The target was the ArnR1-like winged helix-turn-helix domain-containing protein from Candidatus Methanomassiliicoccus intestinalis.

Target sequence: MELDKHQQAMIKHLFKNGRMKKSEVYTVVPTGGNRARKLDEMKSWGFVTYDLRKYENNTTFVELTEKGKMIAQRLIEIDQISEGKVPENQVL

Starting nanobody, numbered sequentially along the chain: QVQLVESGGGLVQTGGSLRLSCAASGRTSKIVASGWFRQAPGKEREFVSSIYTEIPITFYANSVKGRFTISRDNAKNTVYLQMNSLKAEDTAVYYCAAKVFEEDSDGSLYFRIYWGQGTQVTVSS

Folding the sequences together gives this model.
Amino acid sequence: MELDKHQQAMIKHLFKNGRMKKSEVYTVVPTGGNRARKLDEMKSWGFVTYDLRKYENNTTFVELTEKGKMIAQRLIEIDQISEGKVPENQVL
Amino acid sequence: QVQLVESGGGLVQTGGSLRLSCAASGRTSKIVASGWFRQAPGKEREFVSSIYTEIPITFYANSVKGRFTISRDNAKNTVYLQMNSLKAEDTAVYYCAAKVFEEDSDGSLYFRIYWGQGTQVTVSS
């Protein structure tokens, strides 16, 4: 399994803002970027869950799983290092 | 900003117990993990235990497994360290730490570690 830039953006967006509508997750990926397939892949990998609200016009909400939250934190740490914002080297 | 205040340290005999508390204030909703570190005189600060805020996963240094238990009360923004079967080698200043999710002015996301002032634990025979 390998996360591309769009999937990384969606995970970080969910980590920052919490549970949101599927359409709101898509806003961080350009149209035509295979947003639905990429999000579905992350669901199949166990990084997100869907909550379908059929009584709310079939709106689907998306939330990070525990594994997804752990992945998000590591992605942010990688970005932090890459940008020269050296994190404290702690086991937290 | 996050402020951390430890309490519960003191003098205790070998085999005894202490419970440390770490109360967080400020932007506590951005704390993603908390933990305890300790530093004995002349030694480097070492990891003791940590806990995620929203994930039921805890971590322990091998030297404290089975004796120490970390927990948290999210409603009180407080993390606890229950220390049982204390040994002389547990003598140290214990520091609370929190990993905080922050956003830079340009929108970059990062974590910052905040530290408490420390609380002395002394284990005597």
């Amino acid at each position: 399994m390998e996360l591309d830039k769009h999937q990384q953006a969606m995970i970080k967006h969910l980590f920052k803002n919490g549970r949101m509508k599927k359409s709101e997750v898509y806003t961080v990926v350009p149209t035509g970027g295979n947003r639905a397939r990429k999000l579905d892949e992350m669901k199949s990998w166990g990084f997100v869950t869907y909550d379908l609200r059929k009584y709310e016009n079939n709106t689907t909400f998306v939330e990070l799983t525990e594994k997804g939250k752990m992945i998000a934190q590591r992605l942010i740490e990688i970005d932090q290092i890459s940008e020269g914002k050296v994190p404290e080297n702690q086991v937290l | 900003q996050v402020q951390l205040v430890e309490s519960g340290g003191g003098l205790v005999q070998t085999g005894g117990s202490l419970r440390l508390s770490c109360a967080a204030s400020g932007r506590t909703s951005k704390i993603v993990a908390s933990g305890w570190f300790r530093q004995a005189p002349g030694k480097e600060r070492e990891f003791v235990s940590s806990i995620y805020t929203e994930i039921p996963i805890t971590f322990y240094a091998n030297s404290v497994k089975g004796r120490f238990t970390i927990s948290r009360d999210n409603a009180k923004n407080t993390v606890y360290l229950q220390m049982n079967s204390l040994k002389a080698e547990d003598t140290a200043v214990y520091y609370c730490a929190a990993k905080v999710f922050e956003e830079d002015s340009d929108g970059s996301l990062y974590f910052r570690i905040y530290w408490g002032q420390g609380t002395q634990v002394t284990v005597s025979s």

All structures and binding outcomes here came from computation, and none was measured.

The first mutant carried D106T in the nanobody's CDR3, where D106 only grazed the target's K85. Predicted binding was essentially unchanged, so the starting design remained the template, the best design so far and the base for each new mutant. T106 made no lasting contact, and the aspartate's charge had probably contributed little from so marginal a position.

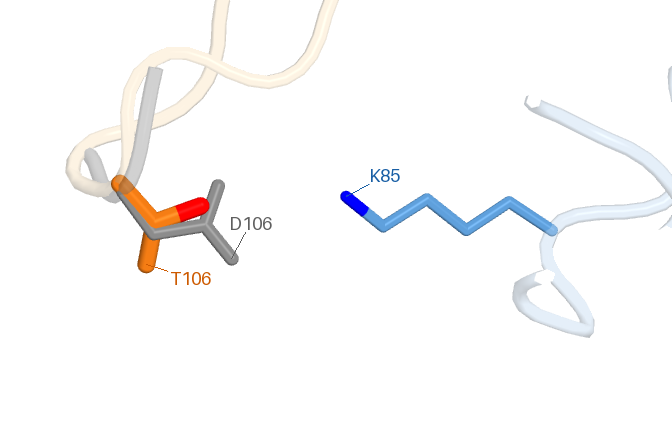
D106T near the target's K85, with the old side chain in gray, the new one in orange and target residues in blue. Throughout, dashed lines are the polar contacts of just the one model drawn; the description keeps to bonds found in a majority of the models.

S108G removed a nearby CDR3 side chain that brushed the target's E83 and K85. The calculation had no real preference, and the template was kept. G108 had no consistent partner on the target, which suggested that the serine's hydroxyl had been dispensable.

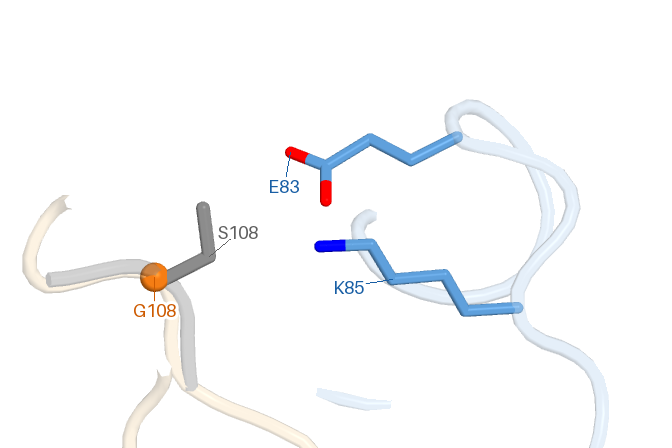
S108G beside the target's E83 and K85.

The next mutant combined D104Q and L109K in CDR3. D104 formed a salt bridge with the target's K85, and L109 lay against its I76. The pair was strongly disfavored by the calculation and was dropped. No reliable bound arrangement emerged, so new contacts could not be read. A lysine would be a poor partner for hydrophobic I76, particularly with the target's K12 and K16 nearby, but the lost salt bridge could also have mattered.

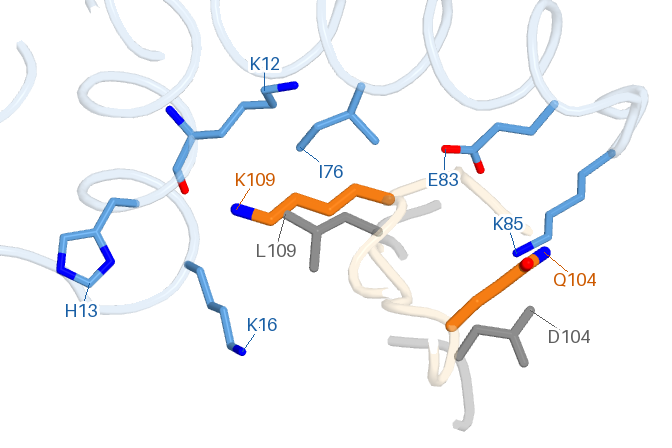
L109K and D104Q, overlaid on the template's pose, with the target's K12, H13, K16, I76, E83 and K85.

D104Q was then paired with I55V, which shortened a CDR2 side chain resting on the target's E66. This mutant was expected to be a weaker binder, and the template stood. V55 still met E66, while Q104 replaced the salt bridge to K85 with a hydrogen bond. Either a smaller packing surface or the missing charge could have explained the loss.

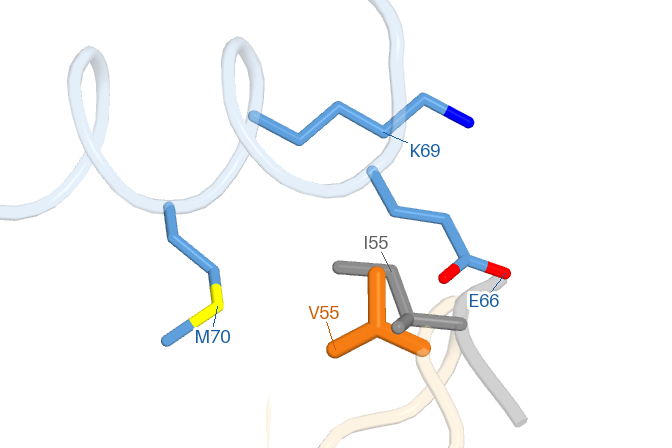
I55V with the target's E66, K69 and M70.

E54Y and F101V changed two loops at once. In CDR2, E54 made a salt bridge with the target's K69; in CDR3, F101 nestled against the target's F15, K16 and I76. Predicted binding was far weaker, and neither edit was kept. The model could not place this mutant with confidence. Valine may have been too short to fill the space beside F15, or tyrosine too bulky beside K69.

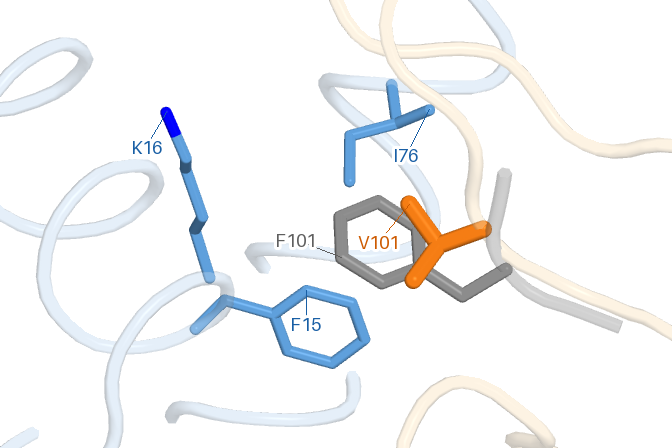
F101V with the target's F15, K16 and I76.

Another mutant joined F101L, at that same ring, to Y52N, which replaced a CDR2 tyrosine hydrogen-bonded to the target's R74. Together they were predicted to boost binding, and both entered the template. L101 stayed against F15, while N52 only skimmed the target's Q73. The binder's V32 left Q73, but its K30 gained a hydrogen bond to the backbone of the target's K16, and its L109 also reached K16. The smaller side chains may have let the loops settle differently, though neither edit could be credited separately.

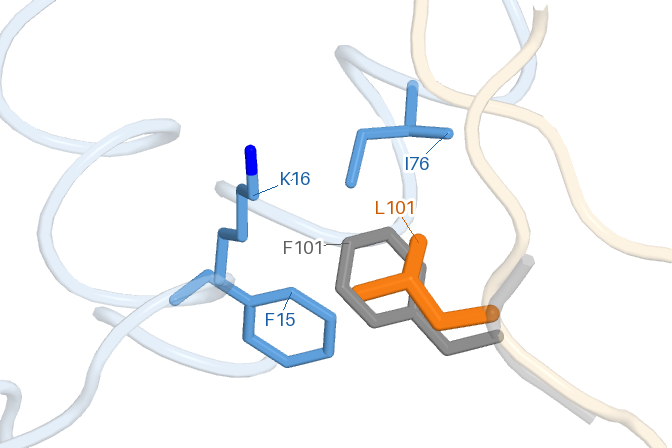
F101L with the target's F15, K16 and I76.

D104Q was next made alone, again replacing the aspartate that paired with the target's K85. By the model, this mutant was about as likely to bind as the template, which kept D104. Q104 hydrogen-bonded to both K85 and the target's E83, plausibly making up for the salt bridge, since an amide can partner either charge. Although the template had since changed, this pointed to L109K and I55V as the likelier causes of the earlier losses.

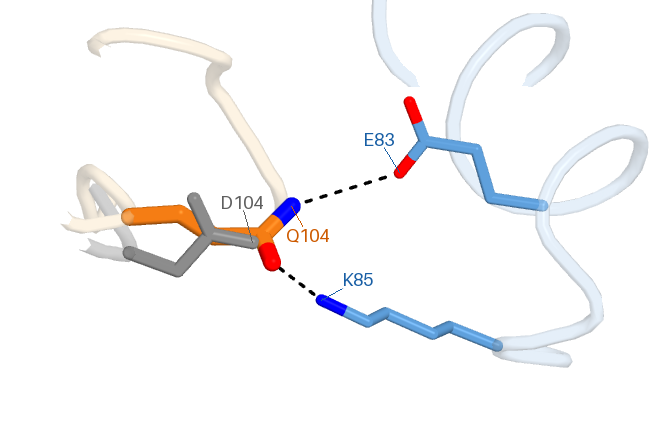
D104Q with the target's E83 and K85.

E54Q removed the charge from the CDR2 glutamate that lay along the target's K69 and formed a salt bridge with it. Predicted binding was stronger, and Q54 was carried forward. It leaned on the target's F15 and hydrogen-bonded to K69 through its own backbone. The binder's K99 also no longer sat close to the like-charged R74 of the target. A neutral amide is easier to bury against an aromatic ring than a carboxylate, which may have outweighed the salt bridge.

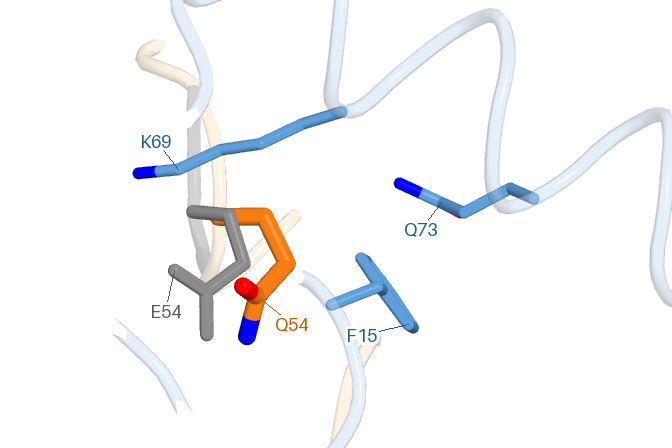
E54Q with the target's F15, K69 and Q73.

I55Q came next, together with R112E. In this template I55 touched the target's E66, K69 and M70, whereas R112 in CDR3 had no regular contact. The combination was disfavored by the calculation and set aside. Q55 lay against E66 and hydrogen-bonded to it, but Q54 lost its hold on F15 and K69, and the binder's P56 parted from E66. That loosening of CDR2 offered a likely explanation. E112 stayed clear of the target, though its reversed charge could have acted indirectly.

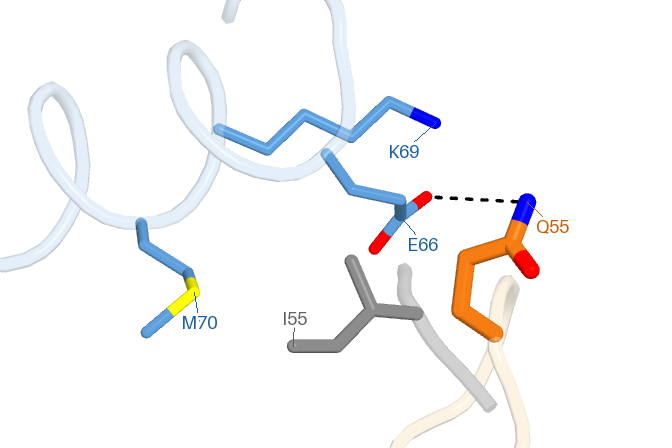
I55Q with the target's E66, K69 and M70.

A98Y and I113R enlarged residues at either end of CDR3. A98 was just within reach of the target's L92, and I113 rested on E88, N89 and L92 in the target's C-terminal tail. The edits were predicted to diminish binding and were not retained. Y98 still hardly met L92, and R113 kept only its L92 contact. The binder's K30 moved its hydrogen bond from the backbone of the target's K16 to that of F15. The added bulk apparently bought no packing, and arginine may have suited the tail less well than a compact hydrophobic residue.

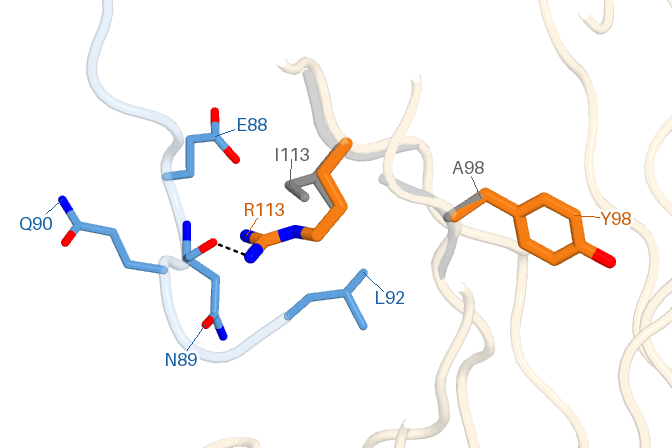
I113R and A98Y with the target's E88, N89, Q90 and L92.

A98W put a still larger ring at that position on the fringe of L92. It came with L101I, at a leucine that in the current template contacted the target's F15, K16 and I76. This mutant was much less likely to bind, by the model, and was discarded. W98 gained no real grip on L92, and I101 kept F15 and K16 but missed I76. Elsewhere on the binder, K30 again switched to F15, L109 reached the target's K12, and P56 left E66. Isoleucine, like valine, branches close to the backbone and may have fitted poorly, but crowding by the tryptophan was also plausible.

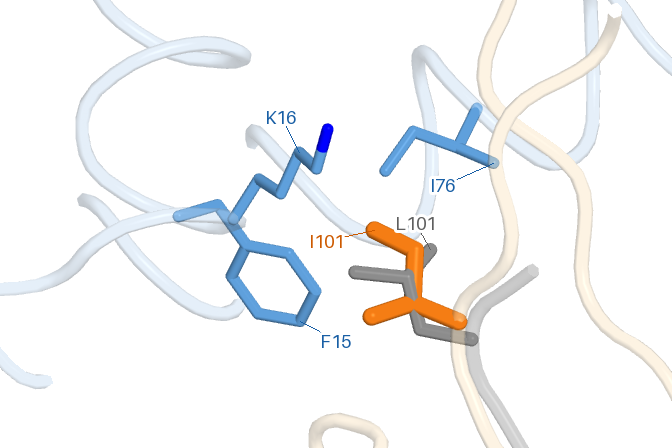
L101I with the target's F15, K16 and I76.

L101F and L109F made two CDR3 leucines aromatic. Both touched the target's K16 and I76, and L101 also touched F15. Predicted binding was weaker, so the leucines stayed. The rings preserved those contacts, and F109 extended to the target's K12. However, the binder's V32 and Q54 came away from F15, K30 lost its hydrogen bond, and K99 again approached the target's R74. The larger side chains may have held the neighboring loops off the surface.

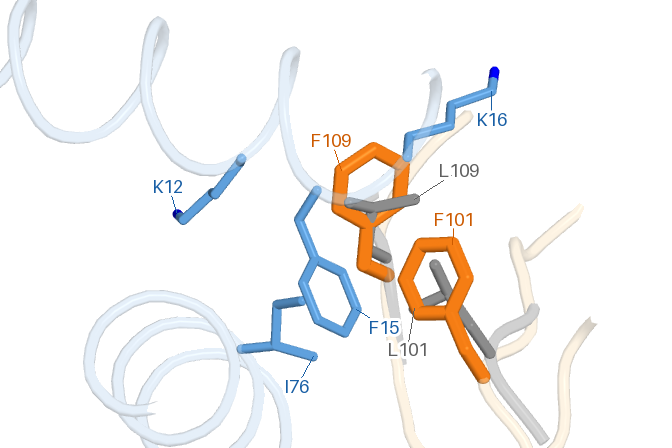
L101F and L109F with the target's K12, F15, K16 and I76.

L109A trimmed the leucine lying on the target's K16 and I76, while G35N added a side chain in CDR1, where glycine scarcely reached the target's L92. The calculation disfavored this mutant, leaving the template as it was. A109 retained both partners, presumably over a smaller area. N35 met the target's V91 and hydrogen-bonded to the backbone of L92, while the binder's K99 lost its hold on L92. Framework contacts shifted too, with F37 meeting V91 and both F47 and F59 meeting L92. The asparagine may have displaced the tail, but its effect could not be separated from that of the alanine.

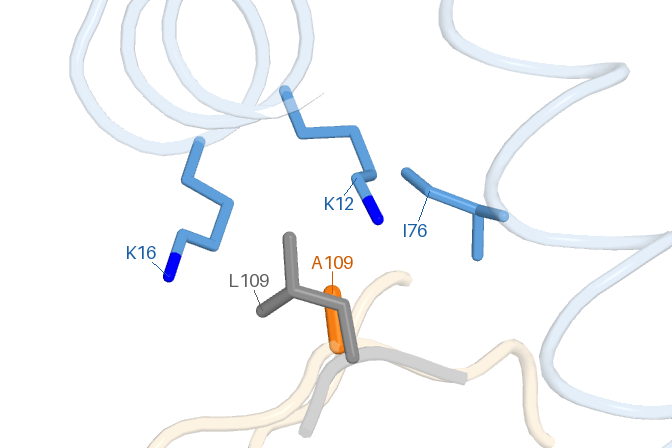
L109A with the target's K12, K16 and I76.

I55Q returned, this time with I57G. I55 contacted the target's E66, K69 and M70, while I57, which had touched M70 in the starting design, no longer had a stable partner. This mutant was expected to be a stronger binder and became the template. Q55 lay along E66 and M70 and hydrogen-bonded to the target's Q73, and G57 made no steady contact. The binder's I113 gained the target's P87, although K99 was again close to R74. Glycine may have freed CDR2 to present the glutamine toward Q73. Alternatively, R112E may have masked a benefit of Q55 earlier.

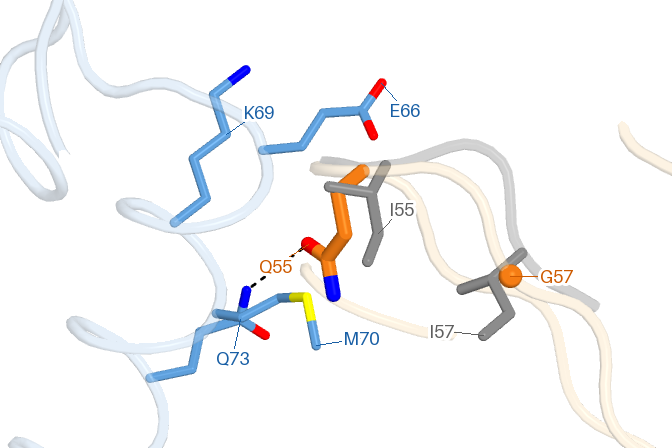
I55Q and I57G with the target's E66, K69, M70 and Q73.

F111L altered a CDR3 residue that sat against the target's F15, Q73, I76 and E77 and hydrogen-bonded through its backbone to Q80. This single edit was predicted to diminish binding sharply and was rejected. L111 kept all of those partners except F15. The binder's Q55 lost its bond to Q73 and I113 left P87, while V32 moved onto Q73. The phenyl ring seemed necessary to span the space between the two target helices and reach F15.

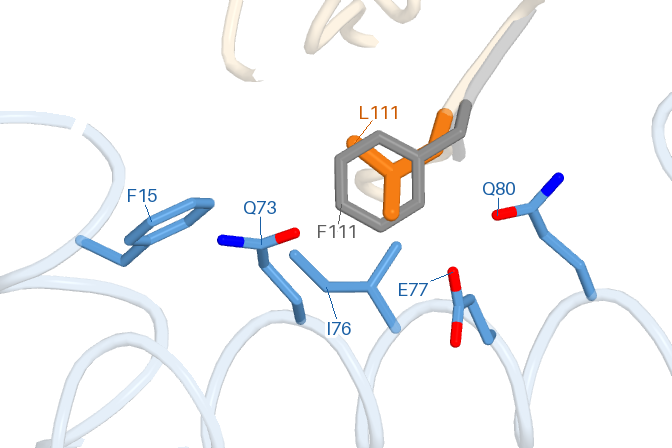
F111L with the target's F15, Q73, I76, E77 and Q80.

Q55A cut back the glutamine that rested on the target's E66 and M70 and hydrogen-bonded to Q73. By the model the mutant was less likely to bind, so Q55 stayed. A55 only brushed E66 and M70 and could not make the hydrogen bond, and a new contact between the binder's V32 and Q73 evidently did not compensate. As with valine earlier, a short side chain seemed to lack the reach this position needed.

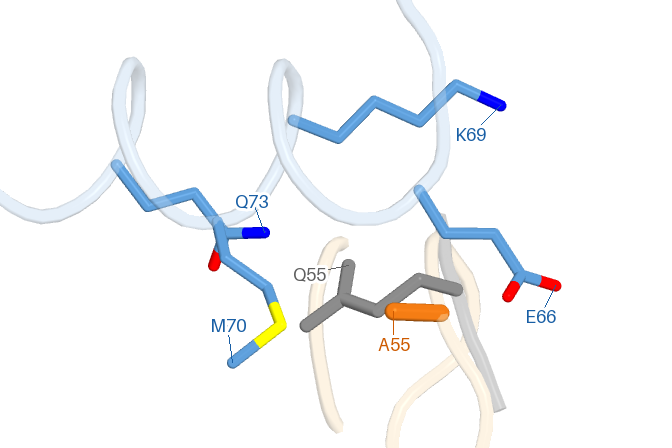
Q55A with the target's E66, K69, M70 and Q73.

The best design overall carried Y52N, E54Q, I55Q, I57G and F101L. Its interface was modelled with confidence, and its predicted binding was far stronger than that of the starting nanobody.

Final sequence: QVQLVESGGGLVQTGGSLRLSCAASGRTSKIVASGWFRQAPGKEREFVSSINTQQPGTFYANSVKGRFTISRDNAKNTVYLQMNSLKAEDTAVYYCAAKVLEEDSDGSLYFRIYWGQGTQVTVSS

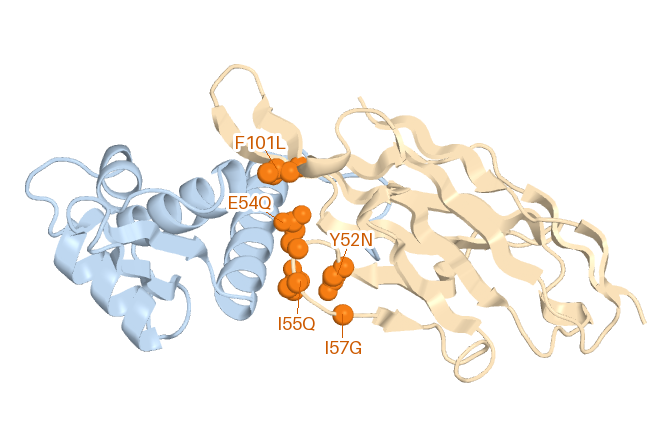
The final complex, with the target in pale blue, the binder in pale orange and side chains that differ from the start as orange spheres.

The predictions favored a binder built around the target's F15 and I76. The clearest requirement was the aromatic ring at binder position 111. Beside it, leucines at 101 and 109 fared best, although these positions were only ever changed alongside other edits. In CDR2, the calculation preferred neutral glutamine to glutamate at 54, against the target's F15 and K69. It also favored a long side chain at 55, where glutamine, accompanied by G57, covered E66 and M70 and bonded to Q73.

Around that core, the best design held the target's tail with F37, F47, I113 and W115, and kept salt bridges from K99, E103 and D104 to the target's E77, K16 and K85. Only the bridge from D104 was tested, and glutamine served about as well; the edits at 106 and 108 also made little difference. The predictions argued most directly against shrinking 111 or 55. More tentatively, because the edits came in pairs, they disfavored valine or isoleucine at 101, rings at both 101 and 109, positive charge at 109 or 113, and added bulk at 35 or 98 near the target's L92.